Q: The target is a DUF6894 domain-containing protein from Sphingomonadales, possibly just one domain of it: MMPAFYFHLRGDEYHVPDLTGQEWPDEMEARREAERLAAELVDTARLAGGLPRGGTIEVLDADQRPILTLPLQSGERK

The starting binder is a nanobody, numbered sequentially along its chain: QVQLQESGGGLVQAGGSLRLSCTYSGQTSSIFFLGWFRQAPGKERETVATINAFGGSTQYADAVKGRFTISRDNAKDTVYLEMNSLKPEDTAVYYCASLVILNVRDLSINWGQGTQVTVSS

Predicted structure:
């Protein structure tokens, strides 16, 4: 059985918890998924005028231990 | 899913004012943003104004700042666009839209059918 990881969206004025989680072979694959999710989220939100500043994806394991905090700032990448 | 219906479009003389309304229904608790967008003939759809569903903060396109105001009445499940000092270049089909985020893996943008705004010189 693969371990579960939880991908929460957080910002200064909002929190979208991941109540379901997703199984990945290890932390490396969960980190890659977080990067993919961040890119898709930024791209989709751009069509609606962008996300509020300060957004992050926080990845936790099944024991609630933090794995990664990934910022969601499209302007930072350019 | 969120359903959106625009109203209030029409013909108005330059310098005039118009108020657009958009009612929304469905999974409204998952709405992250509501906004107004517009598309003129031969142009790409562009953002006009958005309002955050949590703190109510707003963003505006530079072309409409100081002239347009987005606002929201949660009791009526309605978002408004107050358009003042209208110019012929504001002529477009105006769309209401919502960004729904159920989780980081499940995002959608739901669009209304659009309402025509025509500003005559």
């Amino acid at each position: 059985m693969m371990p579960a990881f939880y991908f929460h969206l957080r910002g200064d004025e909002y929190h979208v918890p991941d109540l379901t989680g997703q199984e990945w072979p290890d932390e490396m694959e969960a980190r890659r998924e977080a990067e993919r999710l961040a890119a898709e989220l930024v791209d989709t939100a751009r069509l609606a005028g962008g996300l509020p500043r300060g957004g992050t994806i926080e990845v936790l394991d099944a024991d609630q231990r933090p794995i990664l905090t990934l910022p969601l700032q499209s302007g930072e990448r350019k | 899913q969120v359903q959106l219906q625009e109203s209030g479009g029409g013909l108005v003389q330059a310098g005039g004012s118009l108020r657009l309304s958009c009612t929304y229904s469905g999974q409204t608790s998952s709405i992250f943003f509501l906004g107004w967008f517009r598309q003129a003939p031969g142009k790409e759809r562009e953002t006009v104004a958005t309002i955050n569903a949590f703190g109510g903060s707003t963003q505006y396109a530079d072309a409409v700042k100081g002239r347009f105001t987005i606002s929201r009445d949660n009791a009526k499940d309605t978002v408004y666009l107050e358009m003042n000092s209208l110019k012929p270049e504001d002529t477009a089909v105006y769309y209401c839209a919502s960004l729904v985020i159920l989780n980081v893996r499940d995002l959608s943008i739901n669009w209304g059918q659009g309402t025509q705004v025509t500003v005559s010189s």

How does it sit on the target?

A: Every structure and binding effect here is computed, and none is measured. The binder's F32, I101 and V104 cover target strand residues, including F7, L9 and V16. Its F54 lies against target E13 and Y14, and its F33 against the target loop from G50 to P52. Binder L99, L107, I109 and F37 line a target helix, while binder R105 forms a salt bridge with target D18. Each mutant is compared with the template, meaning the best design so far.

Q: Would G to N at position 55 disrupt binding?

A: No, predicted binding looks undisturbed, and the template stays. This CDR2 glycine only grazes target E13, and asparagine does the same.

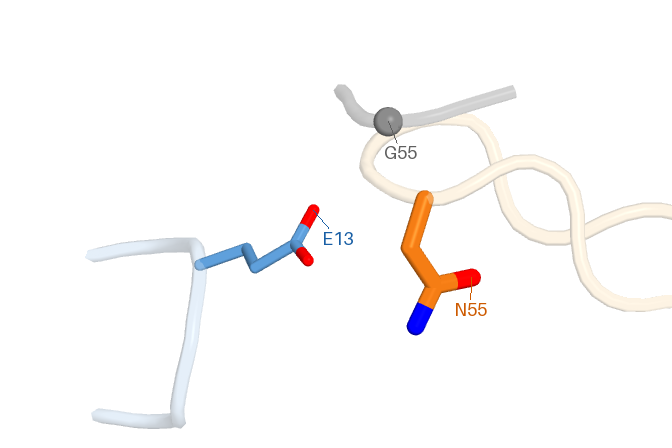
G to N at position 55 beside target E13, with the old side chain gray, the new one orange and target residues blue. Here and below, any dashes link polar atoms that lie close in one sampled model; a bond that most other predictions lack is treated as absent in the text.

Q: Would you keep or drop L to R at position 107?

A: Keep it; predicted binding improves, and this mutant becomes the template. In CDR3, leucine rests on L41 and T44 of the target helix. Arginine still lies against L41, but also meets target E40 and forms a salt bridge with it. Its long stem and charged tip probably suit a greasy patch bordered by an acid. Binder T47 and T50 also gain hydrogen bonds to the target backbone at L47 and A48, respectively.

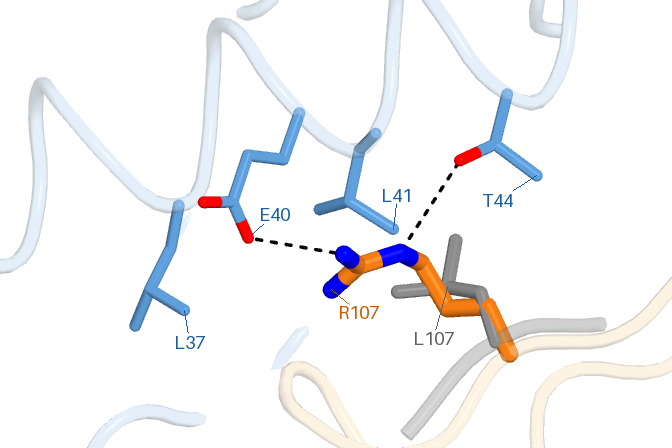
L to R at position 107, with target E40, L41 and T44.

Q: Good or bad for binding: S to K at position 57?

A: Neither, by prediction, so serine stays. It brushes target E76 from CDR2, and the longer lysine settles against that residue without forming a salt bridge.

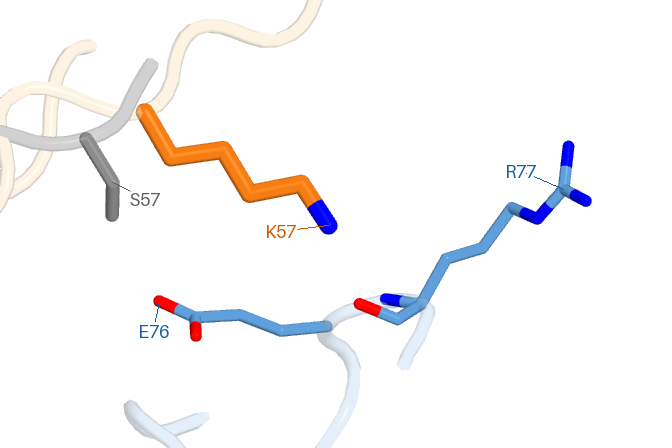
S to K at position 57, with target E76 and R77.

Q: True or false: with T to L at position 50, the binder no longer binds as well as the template.

A: True, it is predicted to bind less well, and the change is dropped. This CDR2 threonine touches target A48 and hydrogen bonds to its backbone. Leucine keeps the touch but lacks a hydroxyl, and binder G55 also loses a backbone hydrogen bond to target E13. A small polar residue seems to fit better here.

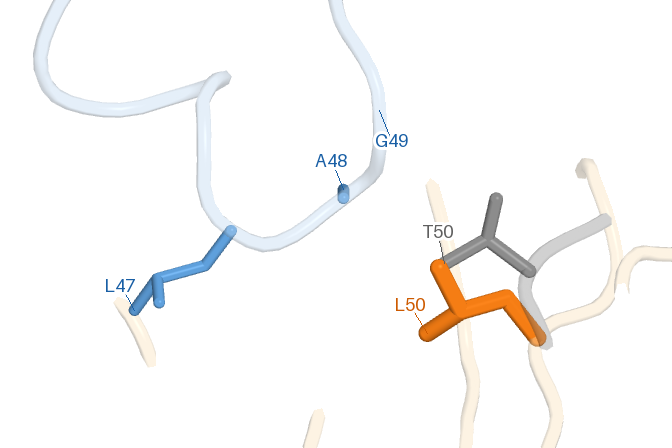
T to L at position 50, with target L47, A48 and G49.

Q: What is the effect of F to Y at position 33, L to Q at position 99 and L to F at position 102?

A: Negative, and strongly so in the prediction; none is carried forward. In CDR1, Y33 keeps phenylalanine's contacts and adds hydrogen bonds to the target backbone at G50 and L51. In CDR3, L99 sits snugly on target A45 and A48, whereas the polar glutamine only skims the helix. Position 102 stays marginal, near target V16. Lost hydrophobic contact at 99 is a plausible cause, but these changes come together.

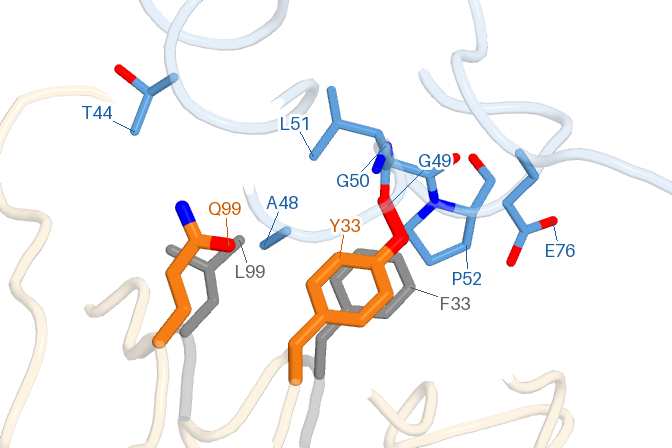
F to Y at position 33 and L to Q at position 99, with target T44, A48, G50, L51 and P52.

Q: Would R to S at position 105 disrupt binding?

A: Yes, predicted binding is severely disrupted, so arginine stays. From CDR3 it forms a salt bridge with target D18, and both touches and hydrogen bonds to target Q22. Serine is short and uncharged, and hardly reaches target Q22 or L37. This target loop appears to need reach and positive charge.

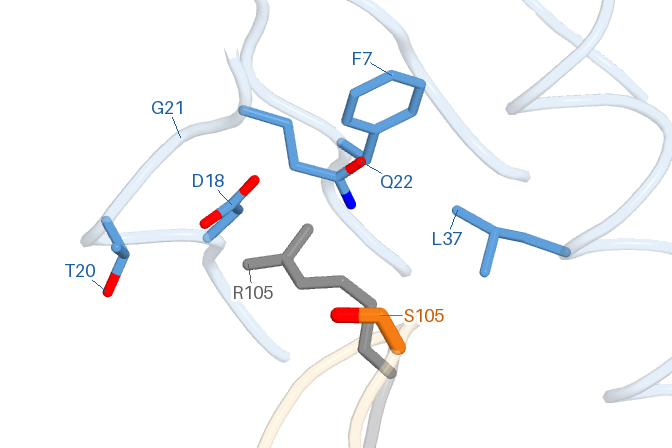
R to S at position 105, with target D18, Q22 and L37.

Q: Would you keep or drop L to M at position 99, R to W at position 107 and I to E at position 109?

A: Drop them; predicted binding suffers badly. All three face the target helix. M99 trades target A48 for T44. W107 covers target L41 and T44 but gives up the E40 salt bridge. E109 loses isoleucine's contact with target T44 and puts a charge beside the hydrophobic target L47. The lost salt bridge probably matters, though the blame cannot be divided.

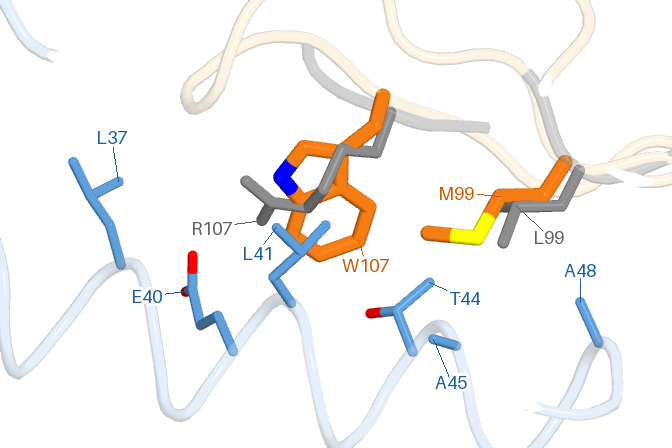
R to W at position 107 and L to M at position 99, with target E40, L41, T44, A45 and A48.

Q: Good or bad for binding: S to N at position 57?

A: Neither in the prediction, and the template stands. Asparagine turns serine's faint contact with target E76 into a hydrogen bond. As with lysine, closer contact there brings no evident benefit.

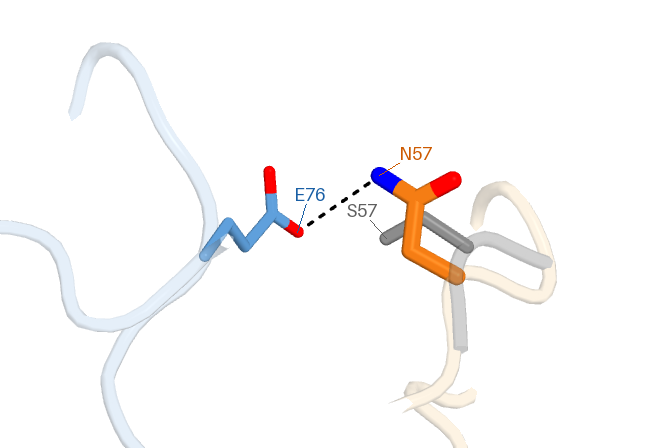
S to N at position 57, with target E76.

Q: True or false: with F to W at position 54, the binder no longer binds as well as the template.

A: True, modelled binding is weaker, so phenylalanine stays. Both rings lie against target E13 and Y14 from CDR2, so the direct contacts don't explain the loss. Binder T50 loses its hydrogen bond to target A48, which may mean the larger ring shifts the loop.

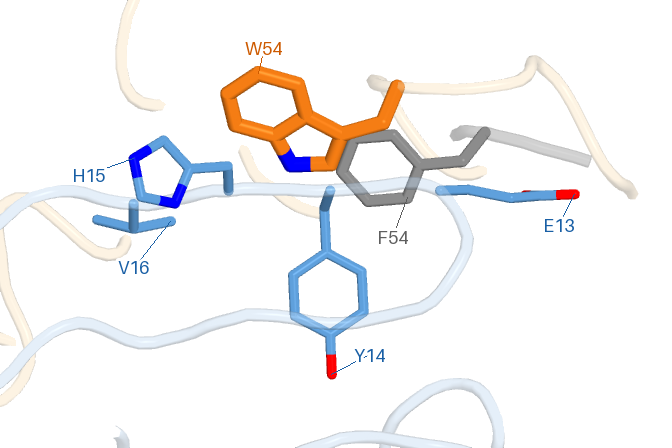
F to W at position 54, with target E13, Y14, H15 and V16.

Q: What is the effect of G to H at position 55, L to M at position 99 and I to T at position 109?

A: Negative, with a large predicted loss, and all are discarded. H55 loses glycine's backbone hydrogen bond to target E13 and only grazes it. M99 again moves from target A48 to T44. Isoleucine at 109 covers target T44 and L47, but the smaller threonine makes no lasting contact. Poorer coverage of the helix may contribute, though no change is isolated.

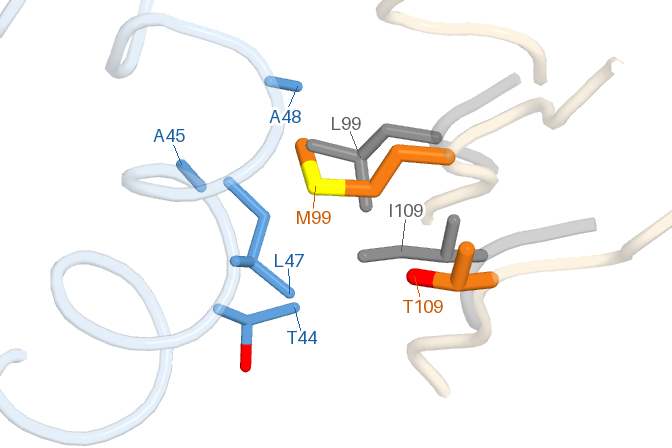
L to M at position 99 and I to T at position 109, with target T44, A45, L47 and A48.

Q: Would A to S at position 53, F to Y at position 54 and R to F at position 107 disrupt binding?

A: Yes, predicted binding weakens, and the template is unchanged. Neither residue at 53 has a steady hold on the target, and Y54 keeps phenylalanine's contacts with target E13 and Y14. F107 lies along target E40, L41 and T44 but cannot form a salt bridge. Binder T47 and T50 also lose their hydrogen bonds to the target backbone. The missing charge is one suspect among several.

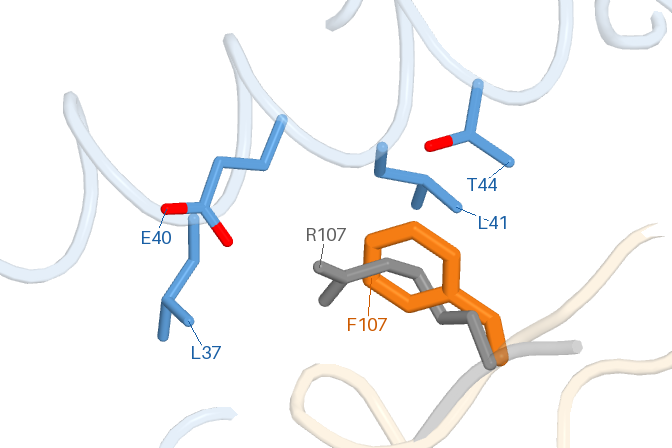
R to F at position 107, with target E40, L41 and T44.

Q: Would you keep or drop I to M at position 109?

A: Either way; predicted binding doesn't shift, so isoleucine remains. Methionine keeps the contact with target L47 and lets go of target T44. This CDR3 position seems to tolerate another sizeable hydrophobic side chain.

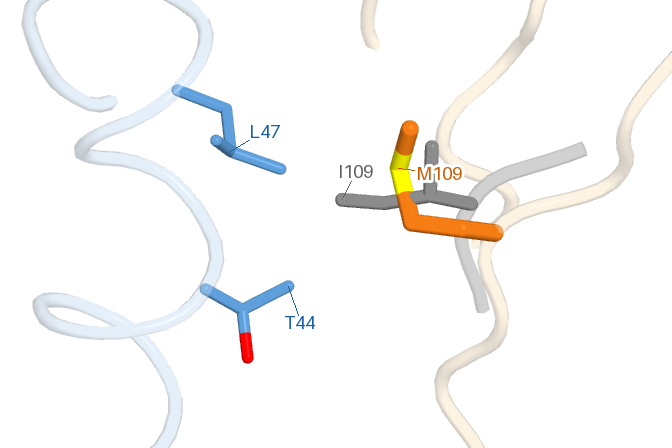
I to M at position 109, with target T44 and L47.

Q: Good or bad for binding: F to Y at position 33, G to N at position 55 and I to M at position 109?

A: Good, by prediction, and all three enter the template. Y33 keeps target A48, L51 and P52 but loses G50. N55 rests against target E13 and hydrogen bonds to it, where glycine offers only its backbone. M109 withdraws to a light touch on target T44, while binder framework residue W111 gains contact with target L47. Binder T50 loses its hydrogen bond to target A48, so that bond is apparently dispensable. The changes at 55 and 109 are each neutral alone, and tyrosine never appears alone, so the credit belongs to the combination.

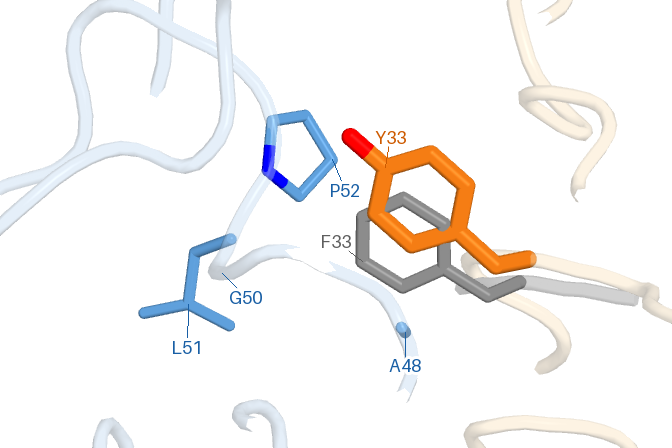
F to Y at position 33, with target A48, G50, L51 and P52.

Q: True or false: with R to M at position 107, the binder no longer binds as well as the template.

A: True, it is expected to bind less well, and arginine stays. Methionine touches the same target residues, E40, L41 and T44, but loses the salt bridge. This is the cleanest evidence that charge matters here, and it fits the poorer predictions for designs with leucine, tryptophan or phenylalanine.

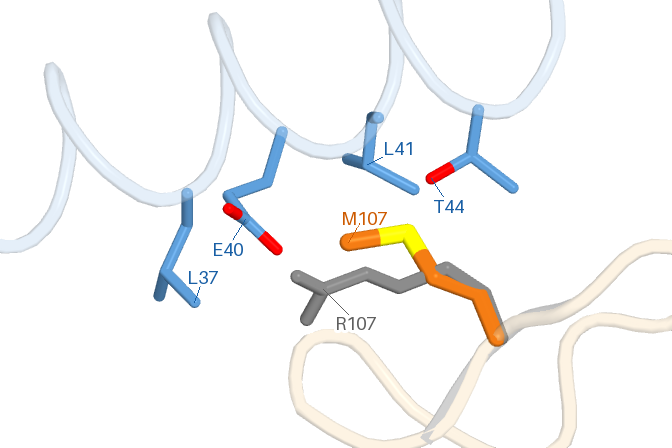
R to M at position 107, with target E40, L41 and T44.

Q: What is the effect of Q to R at position 59?

A: Positive, as predicted, and this mutant is the new template. The CDR2 glutamine hydrogen bonds to the backbone of target G75. Arginine bonds instead to the backbone of target G49, just past the helix. Its long hydrogen-donating side chain may help secure a loop that the binder already grips.

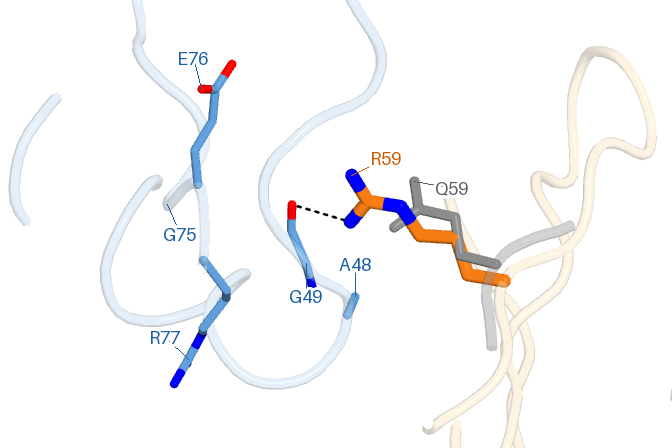
Q to R at position 59, with target G49, G75 and E76.

Q: Would R to H at position 105 disrupt binding?

A: Yes, predicted binding falls, so the change is dropped. Histidine nestles against target F7, Q22 and L37 but loses the salt bridge to D18 and the hydrogen bond to Q22. Binder R59 also loses its bond to target G49. Together with the serine mutant, this suggests that filling the space cannot replace arginine's polar bonds.

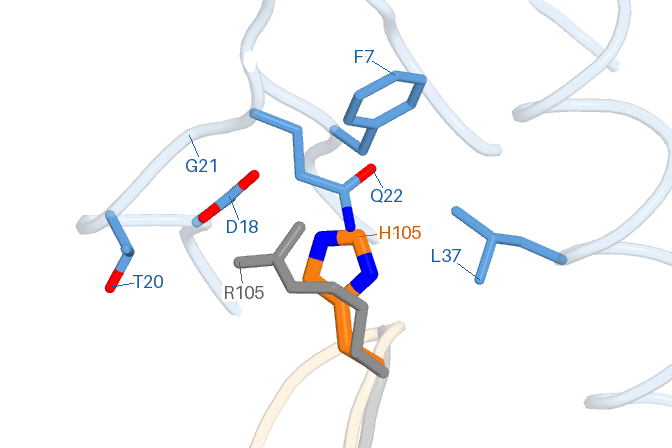
R to H at position 105, with target F7, D18, Q22 and L37.

Q: Would you keep or drop S to G at position 30, Y to F at position 33 and S to R at position 108?

A: Drop them; modelled binding suffers. Position 30 has no stable target contact either way, and 108 only skims target T44 with either residue. F33 keeps tyrosine's contacts and regains target G50, while binder L99 and R107 lose target T44. The changed residues' own contacts don't explain the decline, and it cannot be pinned on losing tyrosine.

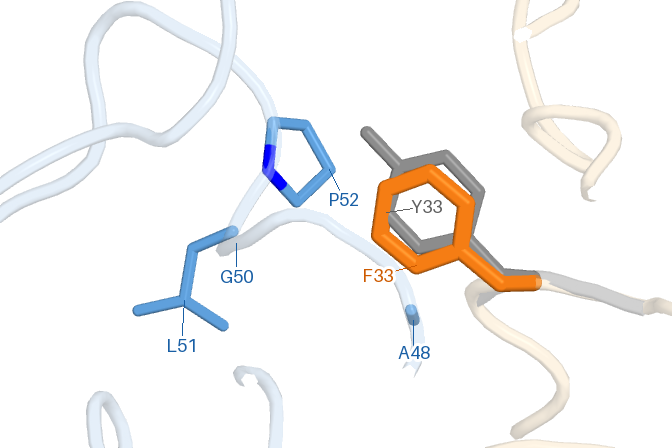
Y to F at position 33, with target A48, G50, L51 and P52.

Q: Good or bad for binding: N to G at position 55, I to L at position 101 and V to I at position 104?

A: Bad, with a steep predicted drop, so none is kept. G55 gives up asparagine's hydrogen bond to target E13. In CDR3, L101 moves from target L9 and L41 to V16, and I104 keeps target F7 and L37 but trades L9 for I57. Both thus leave target L9, which suggests that side-chain shape matters here, though the change at 55 may share the blame.

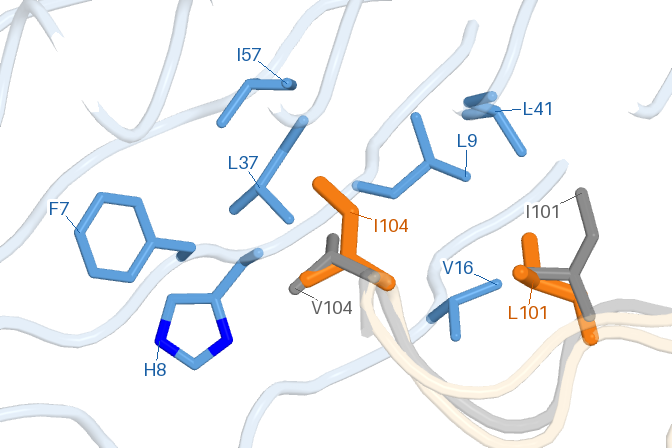
V to I at position 104 and I to L at position 101, with target F7, L9, V16, L37, L41 and I57.

Q: Which design is best overall?

A: The template carrying F to Y at position 33, G to N at position 55, Q to R at position 59, L to R at position 107 and I to M at position 109. It is predicted to bind far better than the start, with a confidently modelled interface.

Its sequence is: QVQLQESGGGLVQAGGSLRLSCTYSGQTSSIFYLGWFRQAPGKERETVATINAFNGSTRYADAVKGRFTISRDNAKDTVYLEMNSLKPEDTAVYYCASLVILNVRDRSMNWGQGTQVTVSS

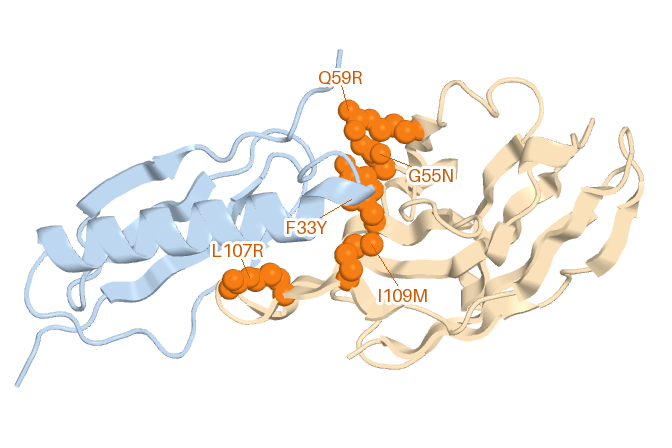
The whole final complex, with the target pale blue, the binder pale orange and the side chains that differ from the start as orange spheres.

Q: What does this target want from a binder?

A: The predictions favor a hydrophobic center with well-placed polar bonds around it. Binder F32, L99, I101 and V104 cover the target's strands and helix, notably L9, L37, L41 and A45. Aromatic residues at binder positions 33 and 54 meet target L51, P52 and Y14. The clearest preferences are for arginine at 105, paired with target D18, at 107, paired with target E40, and at 59, bonded to the backbone of target G49. Asparagine at 55 reaches target E13 but is favored only in combination, and position 57 is tolerant.

The predictions argue against removing the charge at binder position 105 or 107, and against leucine at 50 or tryptophan at 54. Replacing L99, reshaping 101 and 104, or making 109 polar also looks risky, although that evidence comes only from mutants with several changes.